Engineer: The binder covers a patch of helix, strand and loop on a PadR-family transcription regulator domain from Bacillales, a surface mixing tyrosines with charged side chains.

The target sequence is MEVNPQFKKGVLELCCLFLIQKKDCYGYELANQVSKYIEVAEGAIYPVLRRLVKEEYCSTYLVESNEGPSRKYYQLSVKGEIYLNELISEWNNFTDSVAKLLTEGGSRK

The starting minibinder is MTEEDKKEFKKALIKARKLAAAEIENEDDLDRVNDALLWIILKGENLVREVKKLYNIIKSAFEKEGLEISDEIKSLFAKALKLAKKN

The two are predicted to dock like this:
């Protein structure tokens, strides 16, 4: 079953911002955590993260590694925190509306 | 895997990543490659699977840009896989 791409994108933004709110994260870590709950291609997280940084919902910083490349961490901005709260509200309103339909809406003729 | 094997394994993958990163322009693909390598180095689990995954990430990135993976990069991954299978 196909999922609306814009709906899937918004859900991934919500998930990433929610996790980053709890602590600063790097991309592979976020991909792994999201995958525990939502079936999503690992690489799908990276375009979402790039957009969140471009829109200034997140910022990044590098942590040097003794071996290999530096880790890029994502940090929630004040603008991102406001956006996350809006996404949570919209999600709750959406899911409440669908739940109401699924439990009540079918009884009218 | 011995300590010398672990050193050679990491060295091969780090070199392969460096060579690949020089060709890849897409920033999302670069982030994927870097993260996947760091996962292998930091976690050290399921090495054969994770090395193959890193190779496929690089291969996909090269294909997007119309590039072919060099024989040098292929050789470095073959060495890394051989070492990973010695577990």
């Amino acid at each position: 079953m196909e999922v609306n791409p814009q709906f899937k994108k918004g859900v991934l933004e919500l998930c990433c911002l929610f996790l980053i709110q709890k602590k600063d994260c790097y991309g592979y870590e976020l991909a792994n955590q999201v995958s525990k709950y939502i079936e999503v291609a690992e690489g799908a997280i990276y375009p979402v993260l790039r957009r969140l940084v471009k829109e200034e919902y997140c910022s990044t910083y590098l942590v040097e590694s003794n071996e290999g490349p530096s880790r890029k961490y994502y940090q929630l901005s004040v603008k991102g925190e406001i956006y996350l709260n809006e996404l949570i509200s919209e999600w709750n309103n959406f899911t409440d509306s669908v739940a109401k339909l699924l439990t009540e809406g079918g009884s009218r003729k | 895997m011995t300590e010398e094997d672990k050193k050679e394994f990491k060295k091969a993958l780090i070199k392969a990543r460096k060579l690949a990163a020089a060709e890849i322009e897409n920033e999302d693909d670069l982030d994927r490659v870097n993260d996947a390598l760091l996962w292998i180095i930091l976690k050290g689990e399921n090495l054969v699977r994770e090395v193959k995954k890193l190779y496929n990430i690089i291969k996909s990135a090269f294909e997007k840009e119309g590039l072919e993976i060099s024989d040098e990069i292929k050789s470095l991954f073959a060495k890394a896989l051989k070492l990973a299978k010695k577990n």

What happens with tyrosine in place of Asp35 and methionine in place of Leu38, both on the binder's second helix?

Analyst: All structures and binding effects here are computed, not measured. This pair ranks far worse than the start, which remains the incumbent. Asp35 hydrogen-bonds to the target's Tyr46 and Tyr28 backbone, while Leu38 rests against target Pro69 and Arg71. The variant cannot be placed reliably, and this step does not separate the two changes.

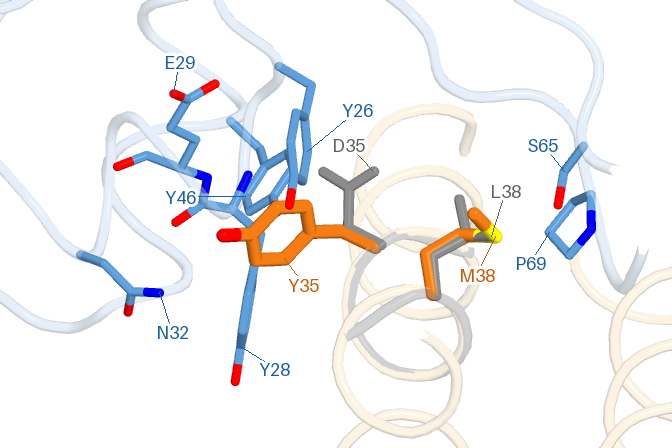
Tyrosine in place of Asp35 and methionine in place of Leu38, overlaid on the earlier pose, with old side chains gray, new ones orange and target residues, including Tyr28, Tyr46 and Pro69, blue. In every panel, a dashed line is a polar contact in that particular model; the description keeps to bonds found in a majority of the models.

Engineer: What about tyrosine in place of Arg32, on the same helix?

Analyst: Predicted affinity is higher, making this the incumbent. Arginine touches the target's Gly43 and Tyr46; tyrosine also reaches its Tyr28 and Glu42. The ring probably fits this aromatic patch more fully, although binder Trp39 loses contact with target Asn32.

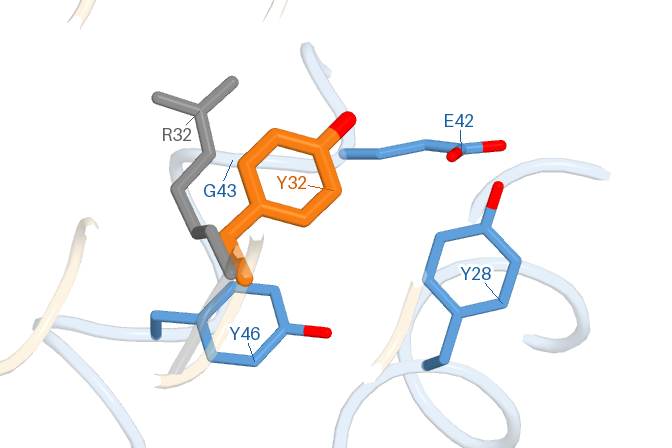
Tyrosine in place of Arg32, with target Tyr28, Glu42, Gly43 and Tyr46.

Engineer: And leucine in place of Asp28, a turn earlier?

Analyst: It ranks far worse. Leucine still meets the target's Tyr46, Pro47 and Arg50, but loses the salt bridge to Arg50, suggesting that the charge matters.

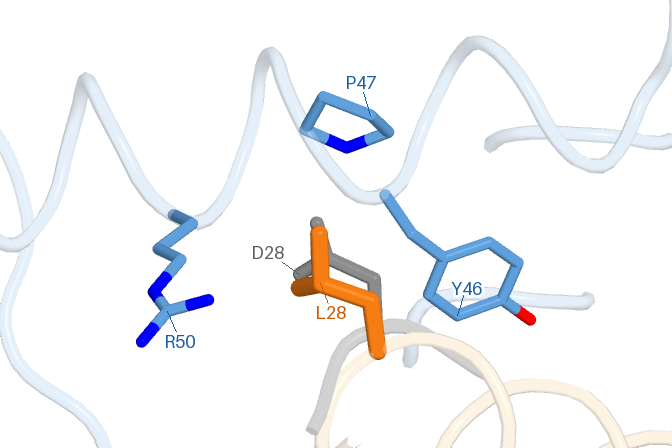
Leucine in place of Asp28, with target Tyr46, Pro47 and Arg50.

Engineer: How does lysine in place of Asp35 fare?

Analyst: Predicted affinity is far lower, and no dependable binding arrangement emerges. In the incumbent, aspartate hydrogen-bonds to the target backbone at Gly27 and Tyr28. A long, positive side chain presumably cannot replace that compact acceptor.

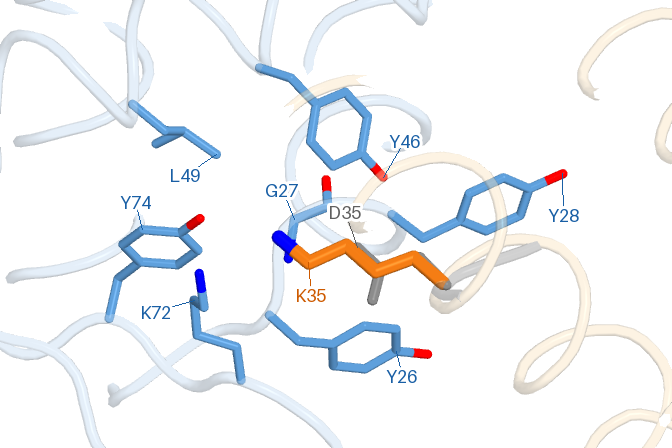
Lysine in place of Asp35, overlaid on the earlier pose near target Gly27, Tyr28 and Tyr46.

Engineer: Suppose a step combines threonine in place of Tyr32 with glutamine in place of Leu38?

Analyst: That ranks far worse, with the binder's placement uncertain. Threonine may be too short to span the target's Tyr28 and Tyr46, and glutamine too polar for its Pro69, but neither change is isolated.

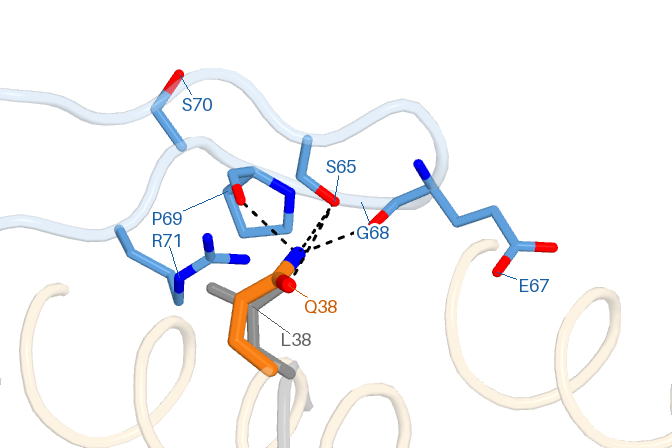
Glutamine in place of Leu38, with target Gly68, Pro69 and Arg71.

Engineer: What does methionine in place of Tyr32 do?

Analyst: It leaves predicted affinity far lower. Methionine keeps the contacts with target Gly43 and Tyr46 but misses target Tyr28 and Glu42. Hydrophobicity alone apparently cannot match the ring's coverage.

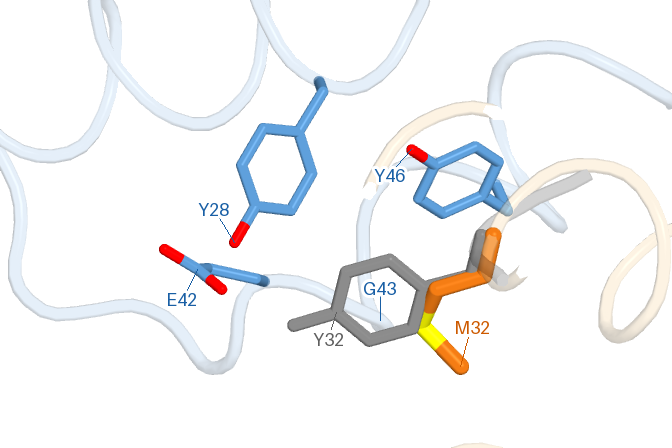
Methionine in place of Tyr32, with target Tyr28, Glu42, Gly43 and Tyr46.

Engineer: And leucine in place of Asp35?

Analyst: The variant ranks far worse and has no trustworthy pose. Leucine resembles aspartate in shape, but its side chain cannot hydrogen-bond, which points to a polar requirement here.

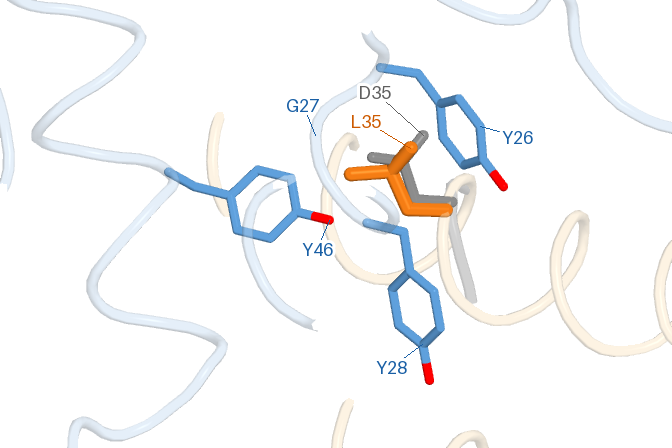
Leucine in place of Asp35, overlaid on the earlier pose near target Gly27, Tyr28 and Tyr46.

Engineer: What about glutamate in place of Leu42, farther along the second helix?

Analyst: It ranks better and is carried forward. Leucine only grazes the target's Arg71, whereas glutamate forms a salt bridge with it. That likely outweighs the lost contact between binder Ile14 and target Gly68.

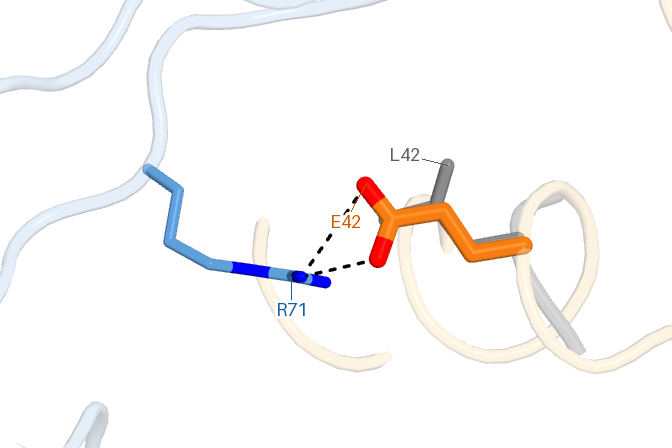
Glutamate in place of Leu42, with target Arg71.

Engineer: How does phenylalanine in place of Leu38 compare?

Analyst: Predicted affinity is lower. The ring keeps target Arg71 but trades Pro69 for Ser65, perhaps giving up a snug nonpolar fit against the proline.

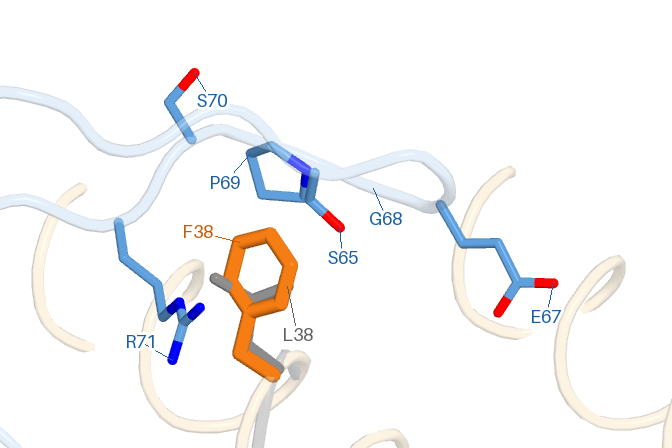
Phenylalanine in place of Leu38, with target Ser65, Pro69 and Arg71.

Engineer: And next door, aspartate in place of Trp39?

Analyst: This ranks better and becomes the incumbent. Tryptophan lies against the target's Tyr26 and Tyr28. Aspartate retains both, adding a hydrogen bond to Tyr26 and a salt bridge to target Arg71, which now also pairs with binder Asp35. Matching polarity seems more useful here than bulk.

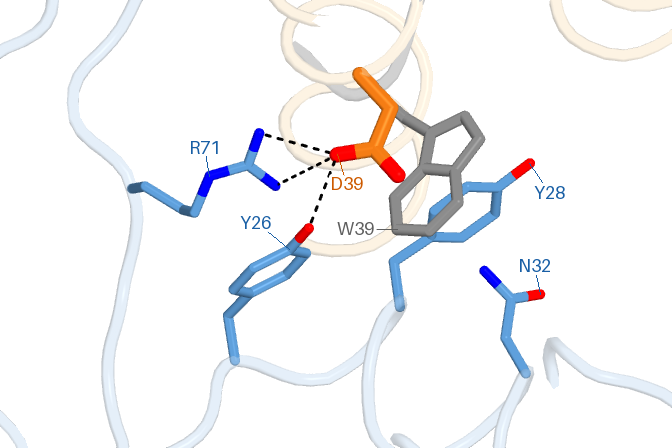
Aspartate in place of Trp39, with target Tyr26, Tyr28 and Arg71.

Engineer: What follows from lysine in place of Tyr32?

Analyst: Lower predicted affinity. Lysine replaces tyrosine's hydrogen bond to target Glu42 with a salt bridge, but loses target Gly43, and binder Asp28 no longer nestles against target Pro47 and Arg50. The charge pair apparently does not repay the lost packing.

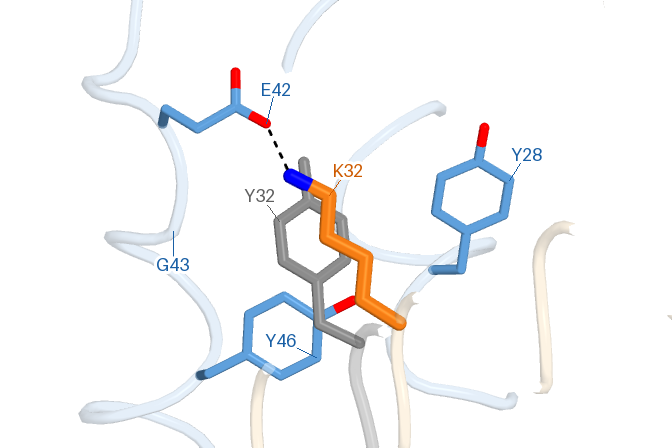
Lysine in place of Tyr32, with target Tyr28, Glu42, Gly43 and Tyr46.

Engineer: What about valine in place of Ala36 on the second helix, with lysine in place of Glu63 on the third?

Analyst: Predicted affinity is higher, so both join the incumbent. Valine, like alanine, touches target Tyr28, while position 63 has no lasting target contact either way. Binder Lys43 gains a hydrogen bond to target Tyr26, and binder Lys53 stops packing against Tyr28. Valine may fill space better, but neither change can be credited alone.

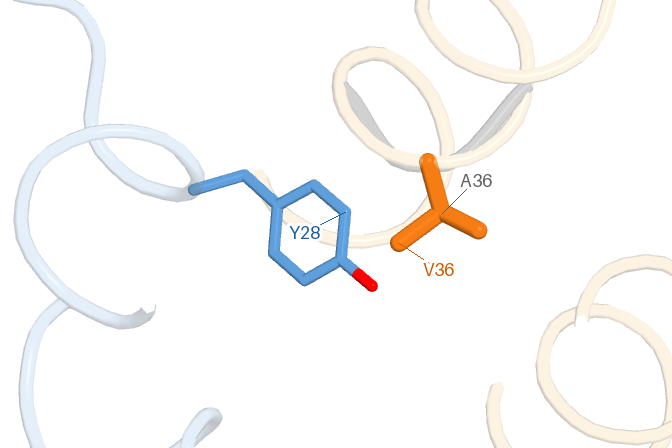
Valine in place of Ala36, with target Tyr28.

Engineer: On the first helix, how does arginine in place of Ile14 fare?

Analyst: It ranks about the same, so isoleucine stays. Both touch target Glu67, and arginine adds a hydrogen bond to its backbone. The contacts do not explain why that brings no gain.

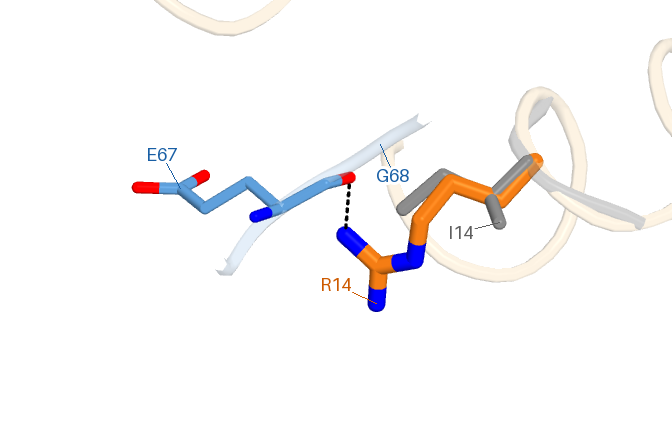
Arginine in place of Ile14, with target Glu67 and Gly68.

Engineer: And tyrosine in place of Asp35, on its own?

Analyst: Predicted affinity is far lower. Tyrosine hydrogen-bonds to the target's Lys72 backbone but forfeits aspartate's polar bonds to target Gly27, Tyr28, Tyr46 and Arg71. Binder Asp39 and Lys43 also lose their hydrogen bonds to target Tyr26, suggesting that the ring disturbs the surrounding network.

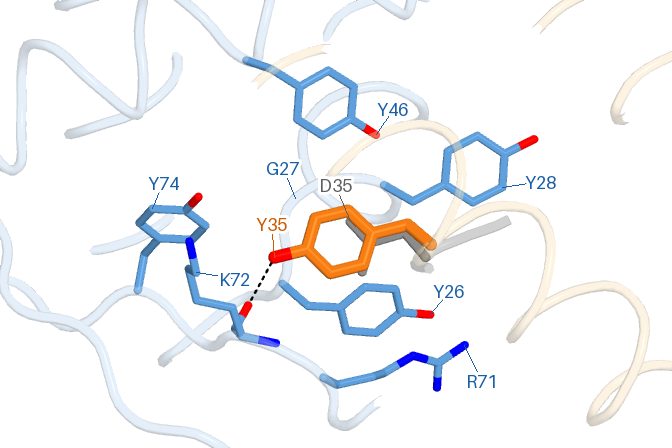
Tyrosine in place of Asp35, with target Tyr26, Tyr28, Tyr46, Arg71 and Lys72.

Engineer: What does leucine in place of Ile14 do?

Analyst: Predicted affinity is essentially unchanged, and the incumbent stands. Leucine leans on target Glu67 as isoleucine does, consistent with a tolerant position.

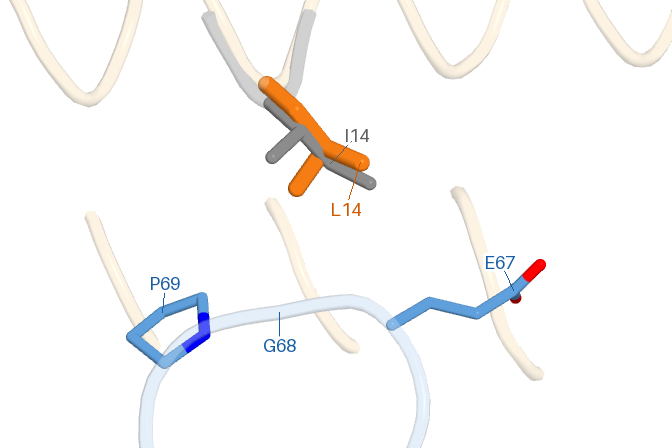
Leucine in place of Ile14, with target Glu67, Gly68 and Pro69.

Engineer: And aspartate in place of Glu50, on the third helix?

Analyst: It ranks roughly level and is not kept. The shorter acid loses the hydrogen bond to target Tyr28, while binder Lys53 settles against that ring, possibly compensating.

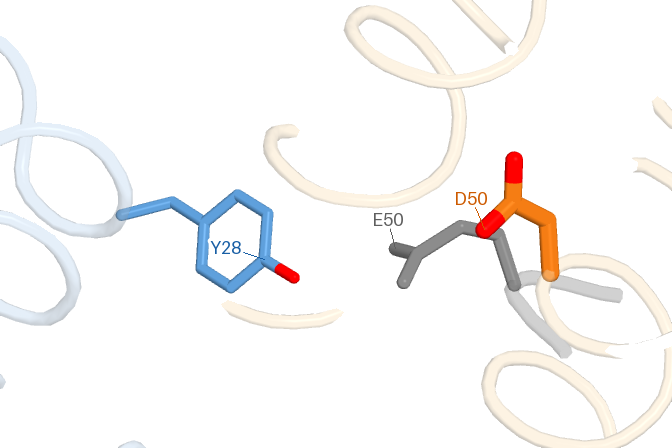
Aspartate in place of Glu50, with target Tyr28.

Engineer: What about phenylalanine in place of Leu38, with aspartate in place of the binder's Glu42?

Analyst: Together they rank far worse. Phenylalanine leaves target Gly68 and Pro69 for Ser65, aspartate loses the salt bridge to target Arg71, and binder Asp35 and Lys43 lose contact with target Tyr26. Phenylalanine alone costs less, so the shorter acid probably contributes, though that comparison involves an earlier incumbent.

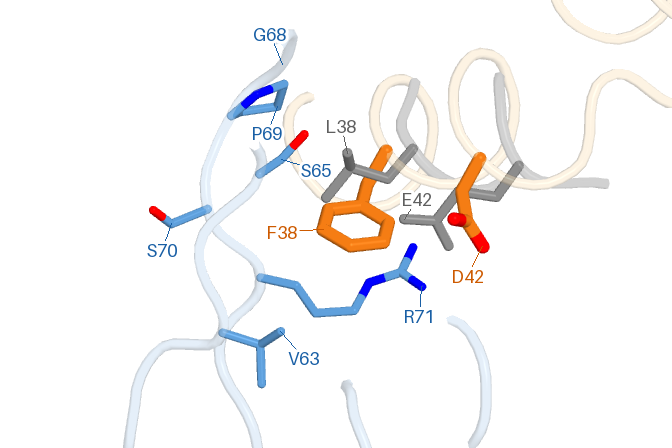
Phenylalanine in place of Leu38 and aspartate in place of binder Glu42, with target Ser65, Pro69 and Arg71.

Engineer: Which design is best overall?

Analyst: The incumbent carrying Tyr32, Val36, Asp39, Glu42 and Lys63. It ranks far better than the start, with a confidently predicted interface.

Its sequence is MTEEDKKEFKKALIKARKLAAAEIENEDDLDYVNDVLLDIIEKGENLVREVKKLYNIIKSAFKKEGLEISDEIKSLFAKALKLAKKN

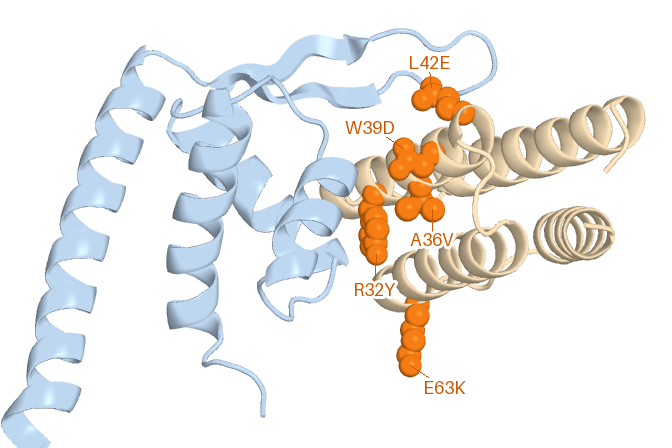
The whole final complex, target pale blue and binder pale orange, with side chains that differ from the start as orange spheres.

Engineer: So what does this target want from a binder?

Analyst: The predictions favor an acidic second helix carrying the interface. Binder Asp35 bonds to the target's Gly27 and Tyr28 backbone, and binder Asp28 pairs with target Arg50. Binder Asp39 and Glu42 engage target Arg71, with glutamate's length apparently needed at 42. For packing, the predictions favor tyrosine at binder position 32, spanning target Tyr28 and Tyr46, and leucine at 38, against target Pro69. Binder Val36 is supported only alongside Lys63, while positions 14 and 50 tolerate the changes tried.

The things to avoid on the binder appear to be an aromatic, aliphatic or positive side chain at 35, losing the charge at 28, giving up the ring at 32, and adding one at 38.